User: What surface of the target does this minibinder cover?

Expert: The target is a resuscitation-promoting factor core lysozyme-like domain-containing protein from Adineta steineri. The binder lies along one of its helices and reaches a shorter helix and nearby loops. All structures and changes in binding are computed, and no measurement confirms them.

User: Here are the sequences.

Target: MSLDKFLAAIRSKESSNNYKAQNSHSSASGAYQFIDKTWKSLGGSAAHAKDADSNEQDKIAVQWATHLLKKYNNDYHKAARAWNQGEPVAERDSNAGKAYADDVIQRMNK

Starting binder: QFTKEQLIEMLIEASIEAIKYAYENEDEEDDGDDIANRMSPLSPEEVVKNAIEDIIYLIKLLRKQ

Structure prediction before any mutation:
Amino acid sequence: MSLDKFLAAIRSKESSNNYKAQNSHSSASGAYQFIDKTWKSLGGSAAHAKDADSNEQDKIAVQWATHLLKKYNNDYHKAARAWNQGEPVAERDSNAGKAYADDVIQRMNK
Amino acid sequence: QFTKEQLIEMLIEASIEAIKYAYENEDEEDDGDDIANRMSPLSPEEVVKNAIEDIIYLIKLLRKQ
């Protein structure tokens, strides 16, 4: 299933599947590296994604991936660019996040 | 890993919590900090609309598989 492959690719690239990961330069945390503002806006129960169990982190990631895929008409490359750069940047700059998305697509195809 | 039913249930649960959060915090100003914000700003009503559309989309996507 492509959604499951997409989430696995994001998880492996963002944190090497480490549900406790913390980015040293931002609030991004957990397996999917959600920043705190996005995490809370998506309904995350803890203040930081890494403080939630893996089932909750997966649930929020399903929500976010579904939103992006619906918004971008099932374009996994653009969804990955938006995961990396945020929606506004990905929508106004087609080159933003391209290397990240190329890698995500490659991971999905393994 | 996840069944189709599990994915739908997960999305519904997360959507309910996101809607609750949006209405509980609807008076918060969006100061336009695009660098720190990975998602487009949404009003609570837009959060509800997107949640419904996303759930329908996922159901349709999974039924095609």

Each round mutates the parent sequence, the best binder so far. What do Glu53Ile and Tyr57Asn do?

Expert: In the binder's second helix, Glu53 forms a salt bridge with target Lys70, while Tyr57 rests against target Thr66, Leu69 and Lys70 and hydrogen-bonds to Asn74. The pair is computed to be strongly unfavorable, leaving no reliable pose. Losing either the charge or the ring could be responsible.

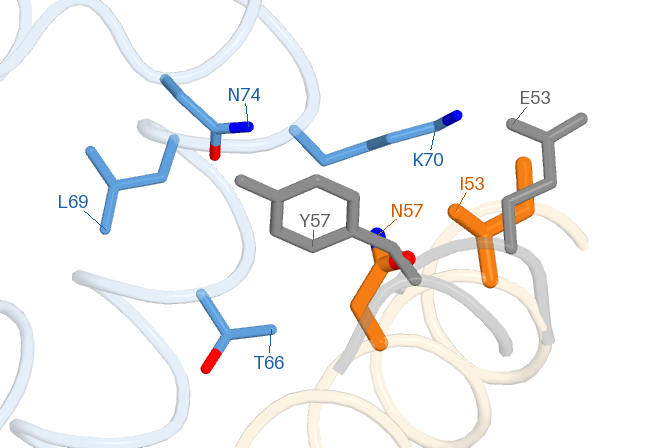
Glu53Ile and Tyr57Asn near target Thr66, Leu69, Lys70 and Asn74, with old side chains gray, new ones orange and target residues blue. These views use one predicted model apiece and draw its polar contacts as dashes; the text follows the consensus of the predictions, so the two can differ.

User: What about Leu11Thr with Asp30Glu?

Expert: Leu11, in the binder's first helix, lies against target Gln63 and Thr66; Asp30, in a loop, has no lasting contact. The variant underperforms badly in silico and cannot be placed with confidence. Leu11 is the likelier cause, though the two are not separated.

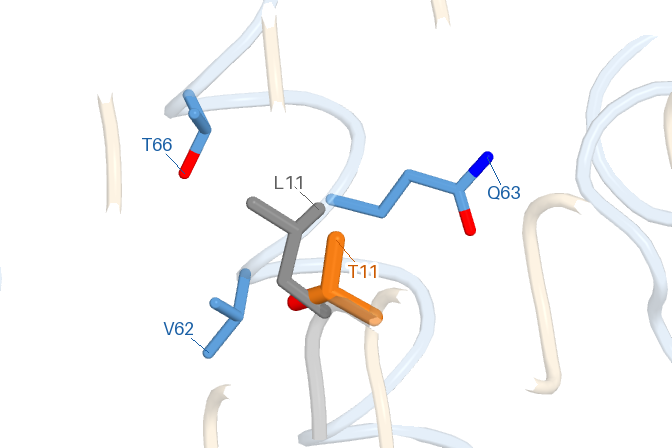
Leu11Thr beside target Val62, Gln63 and Thr66.

User: And Leu11Asp alone?

Expert: This replaces the same leucine over target Gln63 and Thr66. It is predicted to destabilize the complex severely, and no dependable pose emerges. Aspartate is short and charged, so it probably cannot fill leucine's space or tolerate burial.

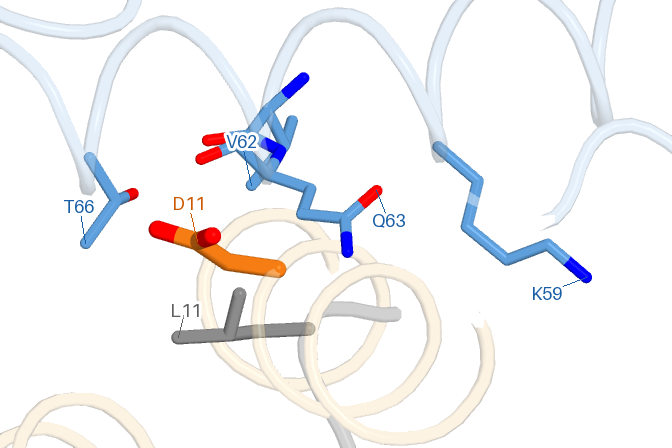
Leu11Asp laid onto the parent's pose, near target Val62, Gln63 and Thr66.

User: How does Arg38Ser fare?

Expert: Binder Arg38, in a loop, makes a backbone-to-backbone hydrogen bond with target Glu87. The mutation is computed to be favorable and joins the parent sequence. Ser38 only grazes target Trp64 and Glu87. Binder Asp34 now meets target Lys37, while binder Leu7 and Met39 lose target Met1 and Ser41, respectively. A smaller side chain may let the loop settle, but the contacts offer no clear explanation.

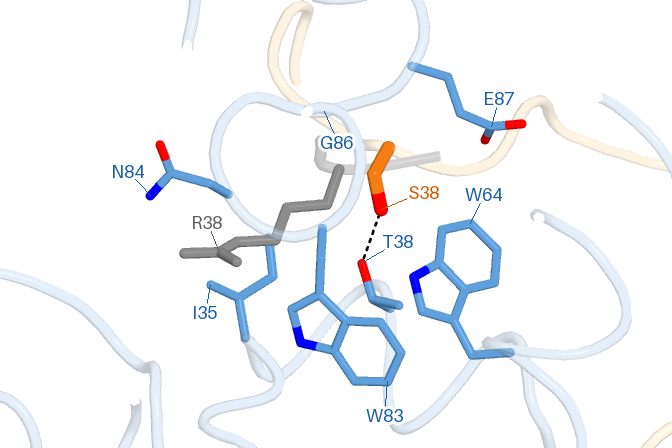
Arg38Ser near target Trp64 and Glu87.

User: What happens with Glu17Leu and Leu58Lys?

Expert: Both helical positions make only light contact, binder Glu17 with target Gly43, and binder Leu58 with target Leu3, Val62 and Thr66. The result is far inferior by the score, with an uncertain pose. Lysine may suit that largely nonpolar patch poorly, but either mutation could be the cause.

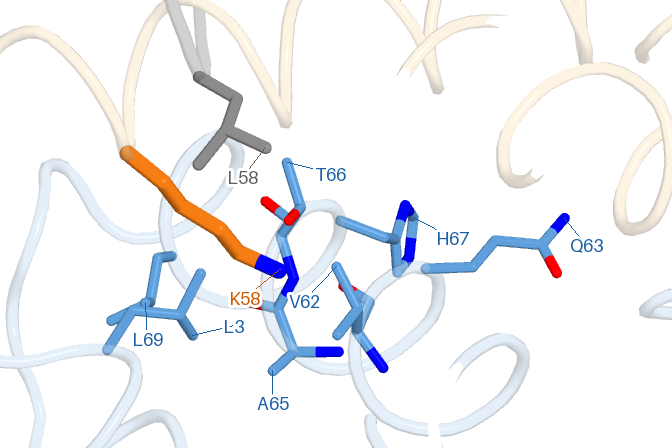
Leu58Lys laid onto the parent's pose, near target Leu3, Val62 and Thr66.

User: What does Met10Gln do?

Expert: Met10, in the binder's first helix, sits against target Asp58, Lys59 and Val62. Glutamine is computed to be highly unfavorable. It keeps Lys59 and Val62 but loses Asp58, and binder Asp34 leaves target Lys37. A polar amide probably covers the valine and the lysine's carbon chain less well than methionine.

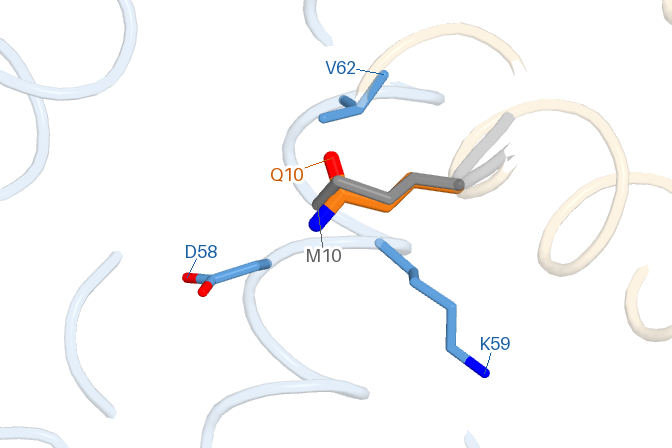
Met10Gln beside target Asp58, Lys59 and Val62.

User: And Met10Lys with Asp54Leu?

Expert: Besides that methionine, this changes Asp54 in the binder's second helix, which brushes target Thr66, His67 and Lys70. Together they underperform by a wide margin in silico, without a credible pose. A positive charge beside target Lys59 could be costly, but its effect is not isolated.

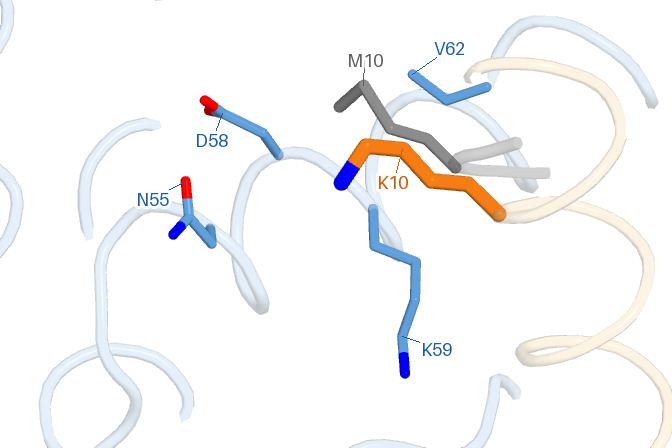
Met10Lys near target Asp58, Lys59 and Val62.

User: What about Tyr57Leu?

Expert: In the parent sequence, binder Tyr57 lies on target Leu69 and Lys70 and hydrogen-bonds to the Leu69 backbone. Leucine is predicted to destabilize the complex greatly, and the placement becomes unreliable. Being hydrophobic is apparently not enough; the flat ring or its hydroxyl may matter.

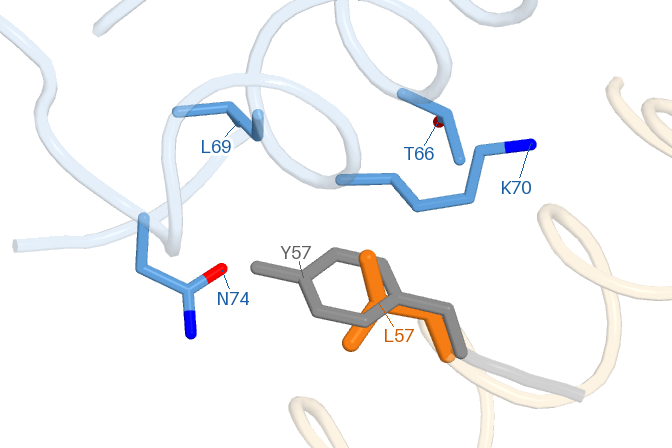
Tyr57Leu near target Thr66, Leu69, Lys70 and Asn74.

User: How do Leu7Met and Leu11Tyr fare?

Expert: In the binder's first helix, Leu7 touches target Leu3 and Val62, and Leu11 touches target Gln63 and Thr66. By the score the pair is greatly inferior, and no trustworthy pose remains. Tyrosine may be too bulky between the helices, although methionine could contribute.

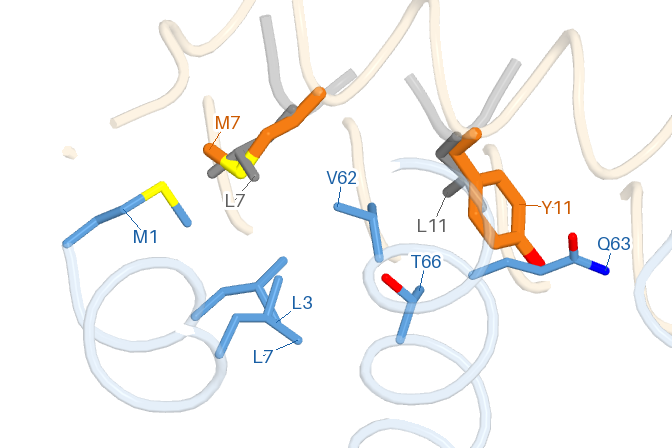
Leu7Met and Leu11Tyr near target Leu3, Val62, Gln63 and Thr66.

User: What does Asp54Leu do by itself?

Expert: Binder Asp54 has only those faint contacts with target Thr66, His67 and Lys70. Replacing it is computed to be very unfavorable, with no convincing pose. Its negative charge may complement the histidine and lysine without close contact. This mutation alone could account for the earlier result with Met10Lys.

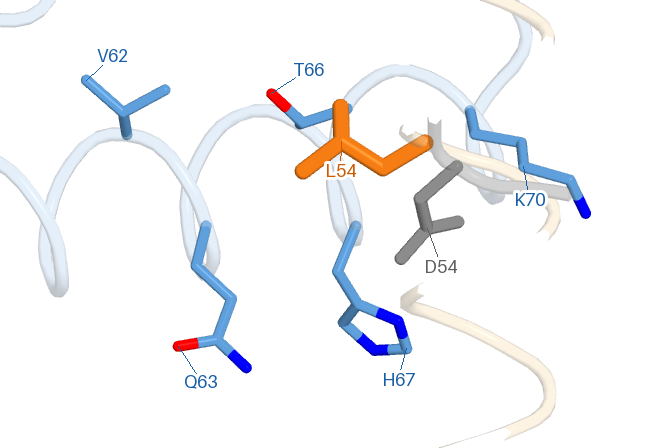
Asp54Leu laid onto the parent's pose, near target Thr66, His67 and Lys70.

User: What about Ala18Ser with Tyr57Phe?

Expert: Ala18, in the binder's first helix, touches target Leu42, and Tyr57 has its packing on target Leu69 and Lys70 and its bond to the Leu69 backbone. The pair outperforms the parent sequence in silico, so both carry forward. Ser18 keeps Leu42 and adds a hydrogen bond to target Gln63. Phe57 keeps the packing without the hydrogen bond, suggesting that the ring is what leucine lacks. Neither mutation can be credited alone.

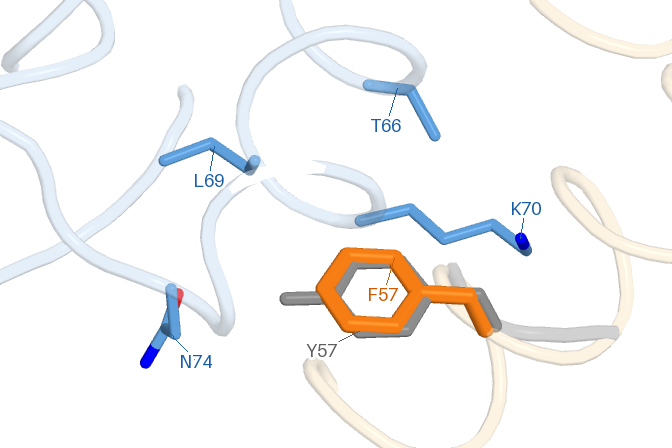
Tyr57Phe near target Thr66, Leu69, Lys70 and Asn74.

User: And Leu7Met with Met39Arg?

Expert: Binder Leu7 contacts target Leu3 and Val62, while Met39, in the binder's loop, rests on target Leu42 and Trp64. This combination is predicted to destabilize the complex. The pose shifts, with Met7 moving to target Met1 and Asp4, and Arg39 keeping Trp64 but trading Leu42 for hydrogen bonds to target Ser41. The new polar contacts may not repay the lost hydrophobic ones.

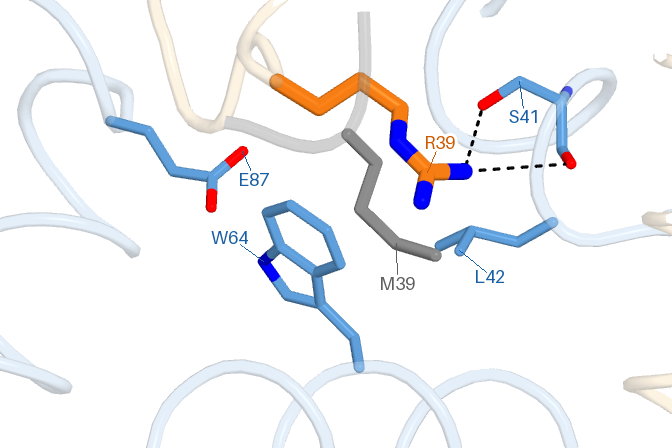
Met39Arg near target Ser41, Leu42 and Trp64, with the old binder laid onto the new pose.

User: What does Ile35Met do?

Expert: Binder Ile35, in a loop, just reaches target Lys37. The mutation is computed to be roughly neutral and is not kept. Met35 has no persistent contact, and a hydrogen bond from binder Ser38 to target Glu87 disappears. This position probably contributes little.

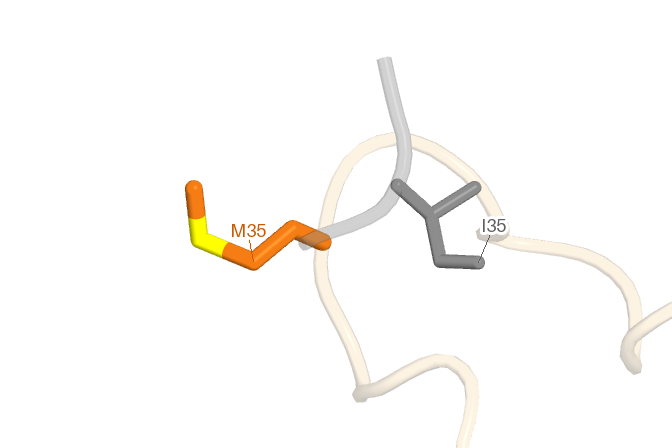
Ile35Met with the old binder laid onto the new pose and no target residue close enough to draw.

User: How about Phe2Tyr?

Expert: Phe2, near the binder's N-terminus, touches target Asp4 and Asp58, and its backbone hydrogen-bonds to Asp4. Tyrosine is inferior by the score. It hydrogen-bonds to target Asn55 and Asp58 but loses Asp4, while binder Leu7 and Met10 lose target Leu3 and Val62, respectively. Accommodating the hydroxyl may pull the neighboring packing apart.

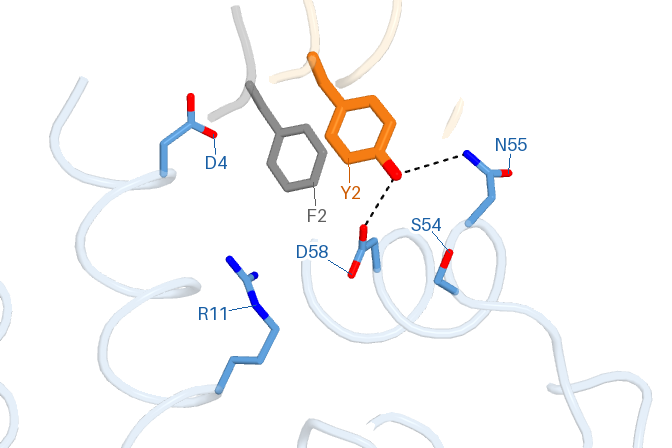
Phe2Tyr near target Asp4, Asn55 and Asp58.

User: What happens with Glu17Gln?

Expert: Glu17, in the binder's first helix, skims target Gly43. Glutamine is predicted to stabilize the complex and enters the parent sequence. It settles against Gly43 and hydrogen-bonds to that backbone and to target Glu56 and Lys59, although binder Glu13 loses its salt bridge to Lys59 and binder Tyr21 leaves target Ser41. The amide can donate hydrogen bonds as well as accept them, and likely avoids repulsion from Glu56.

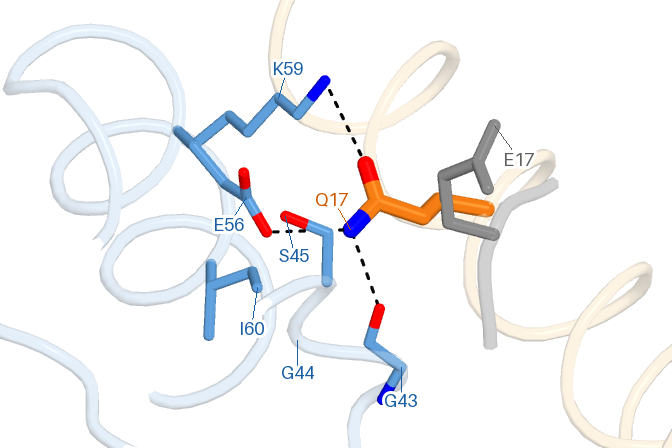
Glu17Gln near target Gly43, Glu56 and Lys59.

User: And Phe2Arg?

Expert: Binder Phe2 lies against target Asp58, with its backbone bonded to target Asp4. Arginine underperforms in silico. It keeps both contacts and adds a salt bridge to Asp58, but approaches the like-charged target Arg11, and binder Gln17 loses its bond to target Lys59. Repulsion may outweigh the bridge; as with tyrosine, added polar contacts bring no predicted benefit here.

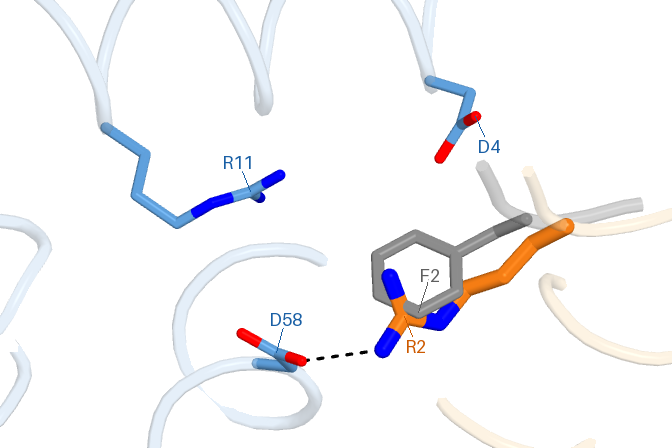
Phe2Arg near target Asp4, Arg11 and Asp58.

User: Which design is best overall?

Expert: The one carrying Glu17Gln, Ala18Ser, Arg38Ser and Tyr57Phe. It is far superior to the starting binder by the score, with a confidently predicted interface.

Final binder: QFTKEQLIEMLIEASIQSIKYAYENEDEEDDGDDIANSMSPLSPEEVVKNAIEDIIFLIKLLRKQ

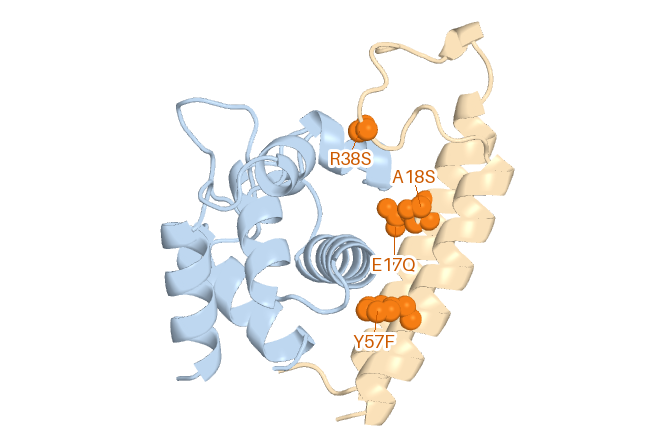
The final complex, with the target pale blue, the binder pale orange and side chains that differ from the start as orange spheres.

User: What does this target want from a binder?

Expert: The predictions favor nonpolar side chains along the target helix, with binder Leu7, Met10, Leu11 and Ala14 covering target Lys59, Val62, Gln63 and Thr66. They favor phenylalanine at binder position 2, against target Asp58, and an aromatic ring at 57, over target Leu69 and Lys70.

Around that core, they favor a neutral amide at binder position 17, linking target Gly43, Glu56 and Lys59, and serine over arginine at 38. Binder Asp54 appears worth keeping, while Ser18 and the Glu53 salt bridge to target Lys70 fit the model but are not tested alone. The predictions argue against polar replacements at binder positions 10 and 11, leucine at 54 or 57, and gaining hydrogen bonds at the expense of hydrophobic packing.